# Substitutions in a minibinder against Cadherin-23

The target is a cadherin domain of human Cadherin-23.

Target sequence: HNQPYSVRIPENTPVGTPIFIVNATDPDLGAGGSVLYSFQPPSQFFAIDSARGIVTVIRELDYETTQAYQLTVNATDQDKTRPLSTLANLAIIITDVQDMDPIF

Starting minibinder: SDVIKEAKALAKEVQKKIKKIKTPKEAKALIPKVEKVIKKLEGGGGGGPPPPDKQKLAITLIANDIALKAIAANLEAEESSS

Co-folded model of the target and the binder:
């Protein structure tokens, strides 16, 4: 089946930065209509736009505190008769940003 | 176009303000401005995708909208716990 999504971002990524867009091209998710996205459970560091699947940083990141996040995306088909839900994993890898090397 | 200039200016304004927001009211005041410009960029519900430069700005402002809503919710939770 689908592989888990993965994205790498630096720890100094600003709050409000879009970092990934979830695309539910799986026929099971999109067969009946529009899809709504959410994280299950909600994250304190990332949020996802329900309509468009845009993942955004919502809290300052710190590599030394947390080096990776494993998030579960719920994609719910808005078929009015039988809504279907699918779960997918998103791994967000935080990269260390060292203080500037004074050379150059 | 005027909407592209408006969206770029708003995106810069929100990014500067996000670091300084201390109350839910401050975050909530920006949300309607951001959502209004998103609608302009996306063509107010028209057909077809926006041009690429409008699409990039829309993605940026949608991310700002998400962040503002999360900041407001977090600050409201802090007020309720005090």
């Amino acid at each position: 089946h689908n592989q888990p999504y993965s994205v790498r971002i630096p720890e100094n990524t600003p709050v409000g930065t879009p970092i990934f867009i979830v695309n539910a091209t799986d026929p099971d998710l999109g067969a009946g209509g529009s899809v709504l996205y959410s994280f299950q459970p909600p994250s304190q560091f990332f949020a996802i736009d329900s309509a468009r699947g845009i993942v955004t940083v919502i809290r300052e990141l710190d590599y030394e505190t947390t080096q990776a996040y494993q998030l579960t995306v719920n994609a719910t088909d808005q078929d009015k008769t039988r809504p279907l839900s699918t779960l997918a994993n998103l791994a967000i890898i935080i990269t260390d940003v060292q203080d500037m090397d004074p050379i150059f | 176009s005027d909407v592209i200039k408006e969206a770029k200016a708003l995106a810069k304004e929100v990014q500067k303000k996000i670091k300084k927001i201390k109350t839910p009211k401050e975050a909530k005041a920006l949300i309607p401005k951001v959502e209004k410009v998103i609608k302009k960029l996306e063509g107010g519900g028209g057909g077809g995708p926006p041009p690429p430069d409008k699409q990039k700005l829309a993605i940026t402002l949608i991310a700002n909208d998400i962040a503002l809503k999360a900041i407001a919710a977090n600050l409201e939770a802090e007020e309720s716990s005090s």

None of these binders has been made or assayed, so every structure and every effect on binding is a prediction.

## Helix 3 facing the target's Asp49 and Arg52

The first mutant carries I62S. In the starting design, which serves as the parent, Ile62 of helix 3 rests against the target's Asp49, Arg52 and Ile54. Predicted affinity decreases sharply, and the parent is kept. Ser62 only grazes those residues, probably because it is too short and polar to cover Ile54 and the aliphatic stem of Arg52.

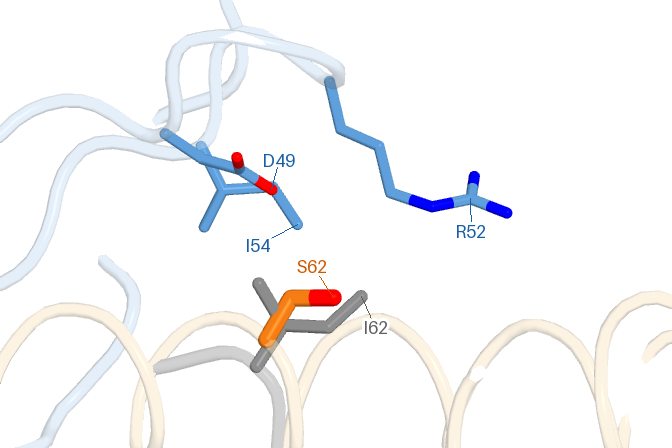
I62S beside the target's Asp49, Arg52 and Ile54, with the old side chain in gray, the new one in orange and target residues in blue. Each close-up shows one of several predicted models, with close polar atoms joined by dashes; the description keeps to bonds found in a majority of the models.

The next mutant combines I62A, I66A and S81R. Ile66 lies one turn beyond Ile62, against the target's Ala47 and Asp49, while Ser81, near the binder's C-terminus, has no lasting contact. This mutant is predicted to bind far more weakly and is dropped. Ala62 retains only Arg52, Ala66 retains only Asp49, and Arg81 stays free. The binder's Ile71 picks up the target's Ile58, but its Ile59 loses the target's Pro18. Trimming both isoleucines plausibly hollows out the interface, although their separate costs are unknown.

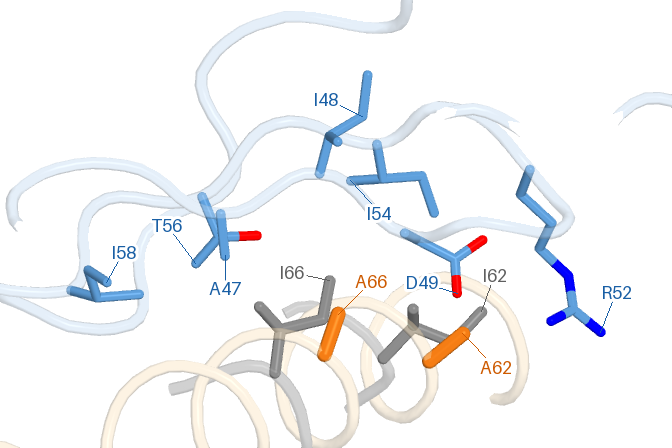
I62A and I66A with target residues including Ala47, Asp49, Arg52 and Ile54.

## Helix 2 and the middle of helix 3

E42T, A63S and N74K come together. Glu42 on helix 2 forms a salt bridge with the target's Arg52, Ala63 sits against the target's Pro18 and Thr56, and Asn74 brushes the target's Arg59. The set is predicted to diminish binding greatly and is not retained. The complex cannot be modelled reliably, so any new contacts are unknown. The lost charge pair, a hydroxyl in a close nonpolar contact, or a lysine near Arg59 could each contribute.

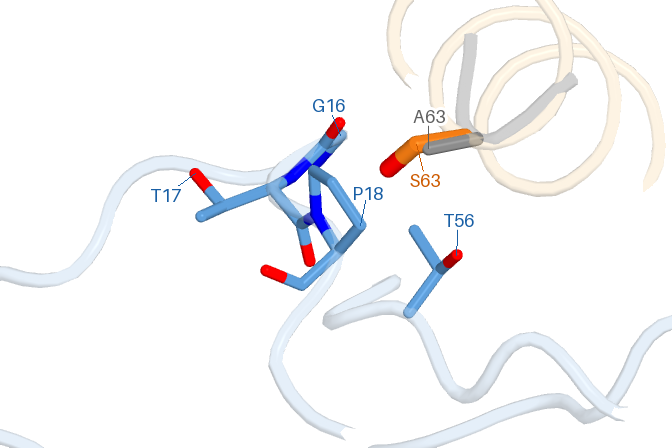
A63S, overlaid on the parent's pose, with the target's Gly16, Thr17, Pro18 and Thr56.

I66T alone changes the helix 3 isoleucine that lies on the target's Ala47 and Asp49. This substitution is predicted to boost binding, and the mutant becomes the parent. Thr66 keeps Ala47 and trades Asp49 for the target's Thr56. Threonine is branched like isoleucine but smaller and partly polar, which may suit a spot where a small nonpolar residue is flanked by a carboxylate and a hydroxyl.

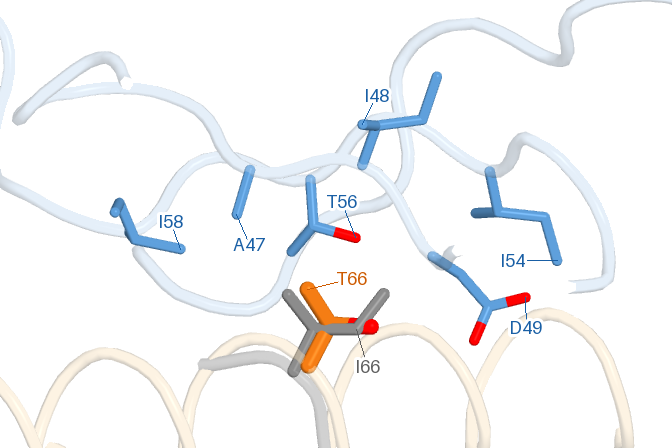
I66T among target residues including Ala47, Asp49 and Thr56.

A63L, T66W and A70M enlarge three residues along one face of helix 3. On the target, Ala63 touches Pro18 and Thr56, Thr66 touches Ala47 and Thr56, and Ala70 touches Ile58. A large decrease in predicted affinity follows, leaving the parent in place. No dependable binding arrangement emerges. The helix seems to lie too close to the target to take this much bulk, though no single substitution can be blamed.

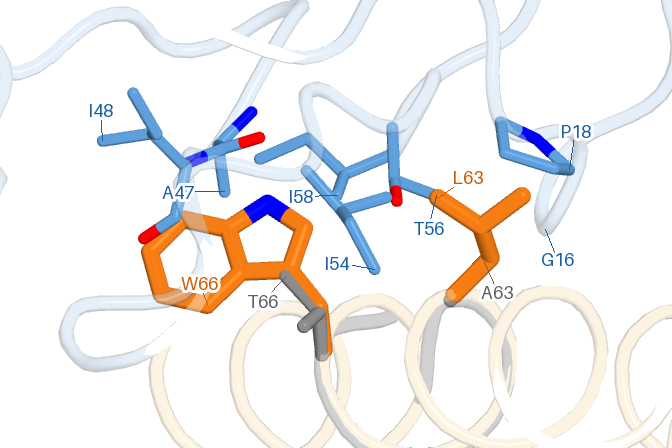
A63L and T66W, superposed on the parent's pose, near the target's Pro18, Ala47, Thr56 and Ile58.

## The binder's loop and helix 3

G47N alters a glycine in the loop before helix 3 that has no persistent contact with the target. Predicted affinity is essentially unchanged, so the parent stands. Asn47 also stays clear of the target, which fits the lack of an effect.

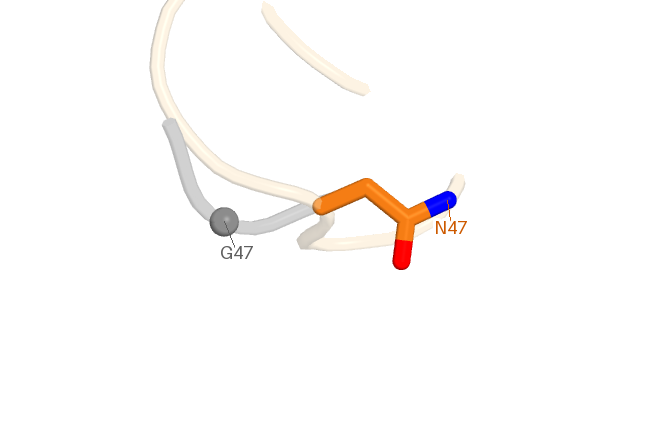
G47N, with no target residue near enough to be drawn.

A58L replaces a binder alanine early in helix 3, likewise without a regular target contact. The mutant is predicted to bind much more weakly and is set aside. Its placement on the target is uncertain, and the parent's contacts do not explain the loss. Leucine might crowd the nearby target Arg52 or disturb the packing of the binder's own helices.

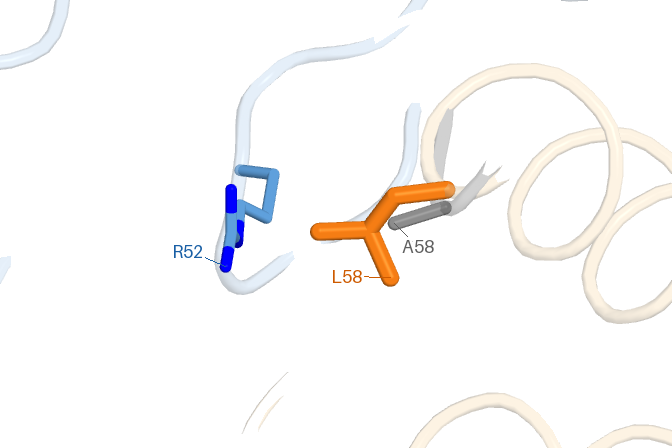
A58L, placed on the parent's pose, beside the target's Arg52.

I59E, A63R and A67L again run along helix 3. The binder's Ile59 nestles against the target's Pro18, Ile21 and Ile54, and Ala63 against Pro18 and Thr56. Ala67 skims the target's Val15, Gly16, Thr56, Val57 and Ile58. Together the substitutions are predicted to diminish binding severely, and they are discarded. With no trustworthy model of the complex, the explanation is tentative: a carboxylate on a hydrophobic patch would be costly to strip of water, and arginine and leucine may not fit where the alanines do.

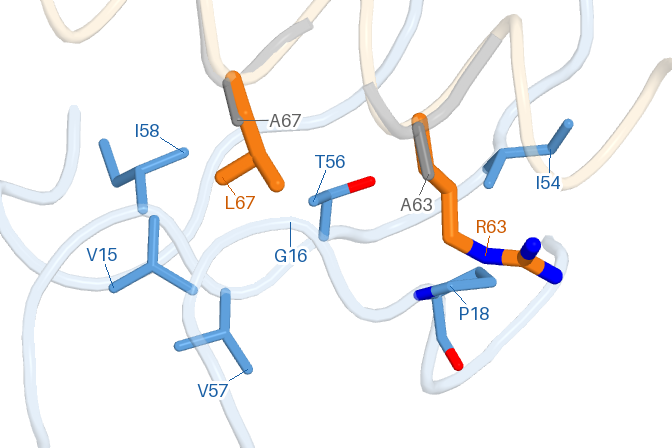
A63R and A67L, mapped onto the parent's pose, with target residues including Val15, Pro18, Thr56 and Ile58.

T66A shortens the threonine that meets the target's Ala47 and Thr56. Predicted affinity decreases, and Thr66 stays. Ala66 touches Asp49 instead, and the binder's Asp65 now comes close to that same target aspartate. Lost packing and repulsion between the carboxylates are both plausible causes. Since threonine outperforms both isoleucine and alanine, the site appears to prefer an intermediate size with some polarity.

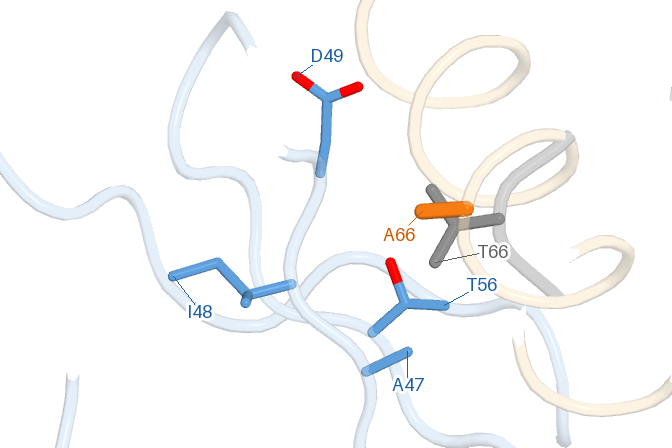
T66A with the target's Ala47, Ile48, Asp49 and Thr56.

## Helices 1 and 3 around the target's Val15–Gly16 loop

The next mutant brings together K5R, G47N and N64K. Neither Lys5 on helix 1 nor Gly47 in the binder's loop holds a target contact, while Asn64 on helix 3 lightly touches the target's Gly16. This mutant is predicted to bind more tightly and becomes the parent, with all three substitutions carried forward alongside I66T.

Lys64 lies against Gly16 and hydrogen-bonds to its backbone, whereas Arg5 and Asn47 remain away from the target. Glycine leaves its backbone accessible, and a long, flexible donor can reach it. N64K is therefore the likeliest source of the gain, especially as G47N alone makes no clear difference, but it is never separated from the other two.

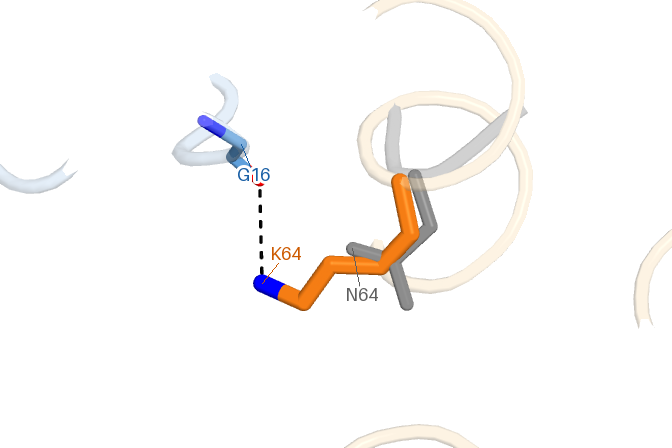
N64K next to the target's Gly16.

K19R exchanges one basic residue for another at a helix 1 position with no sustained target contact. Predicted binding stays about level, and Lys19 is kept. Arg19 does not engage the target either, as might be expected for a conservative change outside the interface.

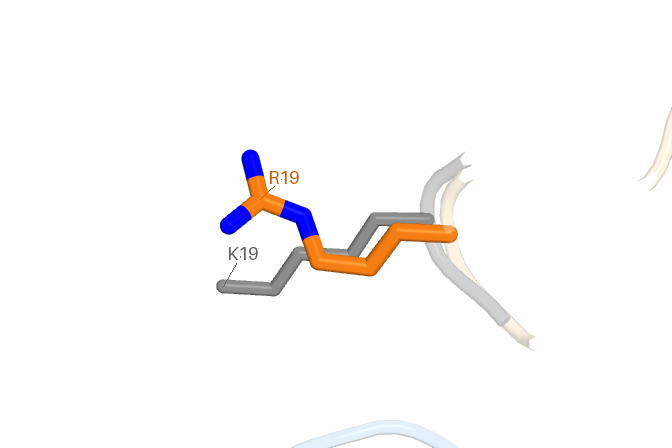
K19R, with no target residue within drawing range.

K64L, D65L and L75A all fall on helix 3. Lys64 has the backbone hydrogen bond and packing with the target's Gly16, while Asp65 and Leu75 have no stable target contacts. Predicted affinity drops steeply, so the parent is unchanged. Leu64 still leans on Gly16 but cannot hydrogen-bond through its side chain, and Leu65 and Ala75 gain no contacts. The binder's Gln15 also loses its hydrogen bond to the backbone of the target's Val15. Loss of this polar hold on the loop is a likely cause, though the substitutions at 65 and 75 could also unsettle the binder's fold.

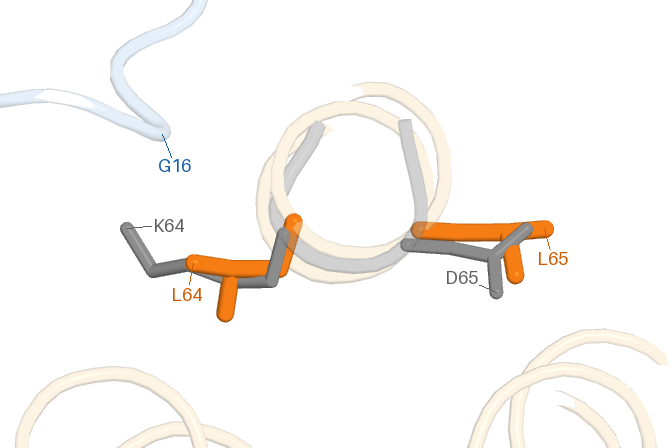
K64L and D65L near the target's Gly16.

## The length of helix 3 and its neighboring helices

In the mutant with I62M, A67V and I71P, the first substitution replaces the isoleucine on the target's Asp49, Arg52 and Ile54. Ala67 just reaches the target's Val15, Gly16, Val57 and Ile58, and Ile71 grazes Val15. The mutant is predicted to bind far more weakly and is not kept. Its position on the target is unresolved. Proline lacks the amide hydrogen that a helix needs and may kink helix 3, and valine may crowd position 67, so the result says little about methionine at 62.

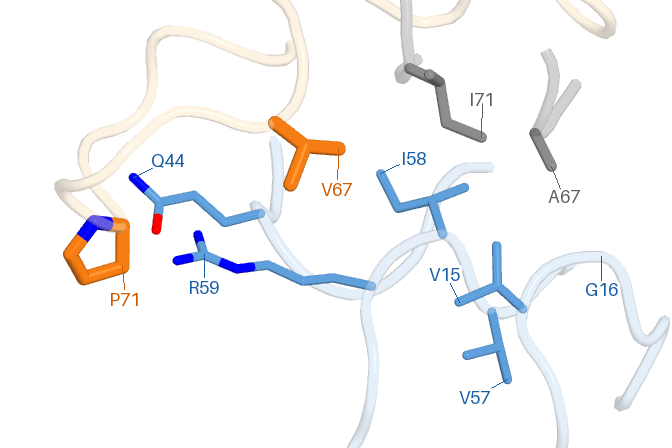
A67V and I71P, overlaid on the parent's pose, with target residues including Val15, Gly16, Val57 and Ile58.

I62W, T66Q and I71F revisit Ile62 and Ile71, along with the threonine that rests on the target's Ala47 and Thr56. This combination is predicted to diminish binding heavily, and the parent remains. No convincing complex is obtained. All three side chains grow, which could hold the helix away from the target's strands.

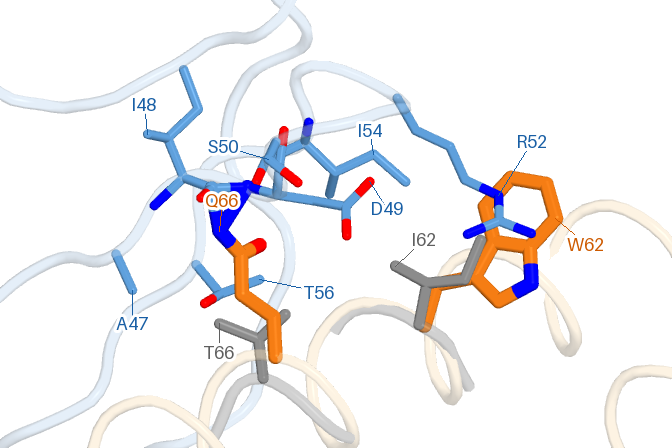
I62W and T66Q with target residues including Ala47, Asp49, Arg52, Ile54 and Thr56.

Q15L, I38V and A63E place one substitution on each helix. The binder's Gln15 hydrogen-bonds to the backbone of the target's Val15, Ile38 brushes the target's Arg52, and Ala63 contacts the target's Pro18 and Thr56. The predicted loss of affinity is large, and none of the three is adopted. The modelled binding mode is unreliable. Leucine cannot make glutamine's hydrogen bond, and glutamate adds size and charge at a close contact, so either may be responsible.

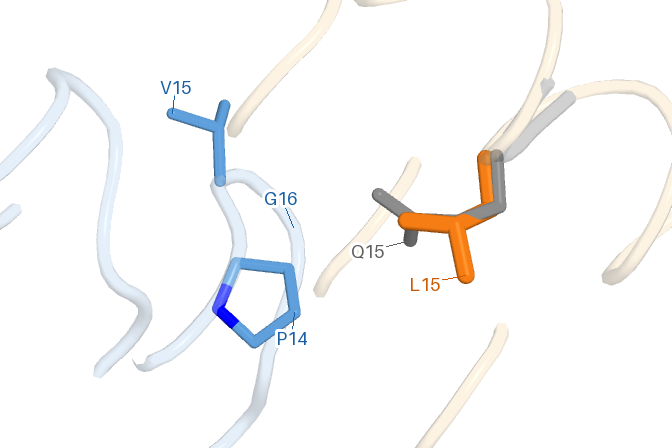
Q15L, superposed on the parent's pose, beside the target's Pro14, Val15 and Gly16.

I59M, I62R and T66S alter the helix 3 residues that cover, respectively, the target's Pro18, Ile21 and Ile54; its Asp49, Arg52 and Ile54; and its Ala47 and Thr56. Much weaker binding is predicted, and the mutant is dropped. It finds no well-defined position on the target. Arg62 could in principle pair with Asp49, but it would also bring positive charge beside Arg52 and Ile54. The three substitutions also remove branched side chains that may be needed for a close fit.

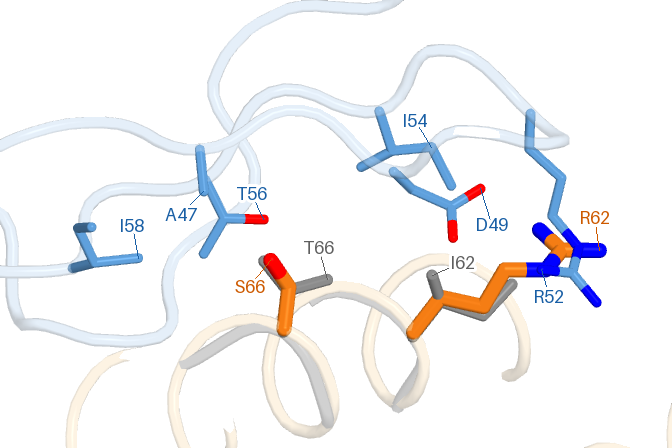
I62R and T66S, placed on the parent's pose, with target residues including Ala47, Asp49, Arg52 and Ile54.

A63K alone replaces the alanine set against the target's Pro18 and Thr56. It is predicted to diminish binding drastically, so Ala63 stays. Here too the complex cannot be placed with any certainty, but this time one substitution is responsible. There is probably no room for a long, charged side chain. That reading is compatible with the mutants carrying serine, leucine, arginine or glutamate here, although each of those has other substitutions too.

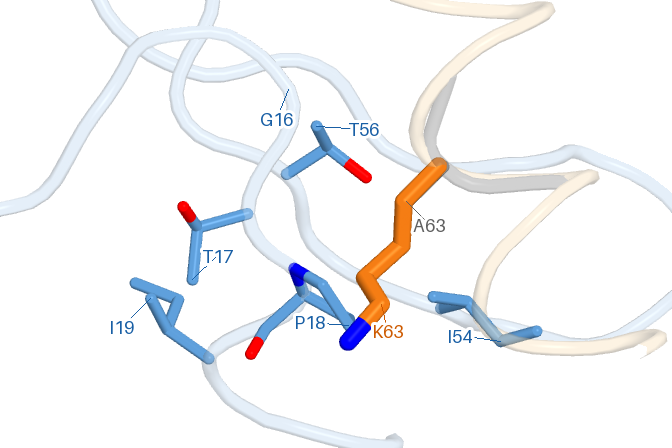
A63K, mapped onto the parent's pose, with target residues including Gly16, Thr17, Pro18 and Thr56.

## What the target wants from a binder

The best design overall carries K5R, G47N, N64K and I66T. It is predicted to bind more tightly than the starting design, and its interface is modelled with confidence.

Final minibinder: SDVIREAKALAKEVQKKIKKIKTPKEAKALIPKVEKVIKKLEGGGGNGPPPPDKQKLAITLIAKDTALKAIAANLEAEESSS

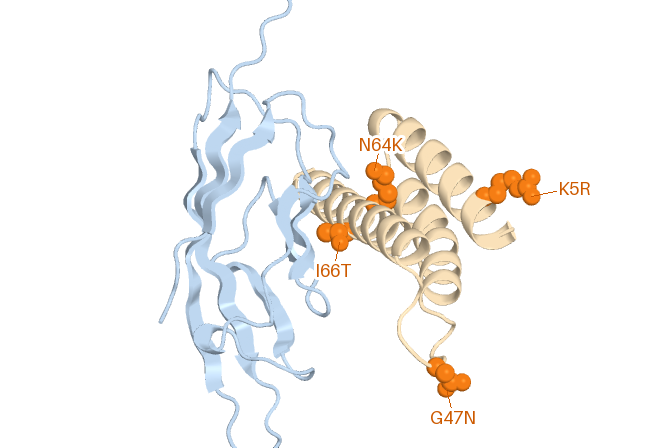
The final complex, with the target in pale blue, the binder in pale orange and the side chains that differ from the start as orange spheres.

The predictions favor a closely seated helix 3 with a branched hydrophobic pair: Ile59 on the target's Pro18, Ile21 and Ile54, and Ile62 across Asp49, Arg52 and Ile54. Further along, they favor compact side chains, with alanine at 63 against the target's Pro18 and Thr56 and threonine at 66 against Ala47 and Thr56. Ala67 and Ala70 remain small near the target's Ile58, though they are varied only in combination with other positions.

Around this core, the favored design has hydrogen-bond donors for the target's loop backbone, with Gln15 reaching Val15 and Lys64 reaching Gly16. The binder's Ile18 also rests on Val15, and its acidic Glu42 pairs with the target's Arg52. None of these is tested on its own.

The clearest things to avoid, according to the predictions, are serine at 62, lysine at 63, alanine at 66 and leucine at 58, even though Ala58 makes no lasting target contact. The combined mutants also caution against bulk or charge on the contacting face of helix 3, proline within that helix, and removal of the donors that hold the target's loop.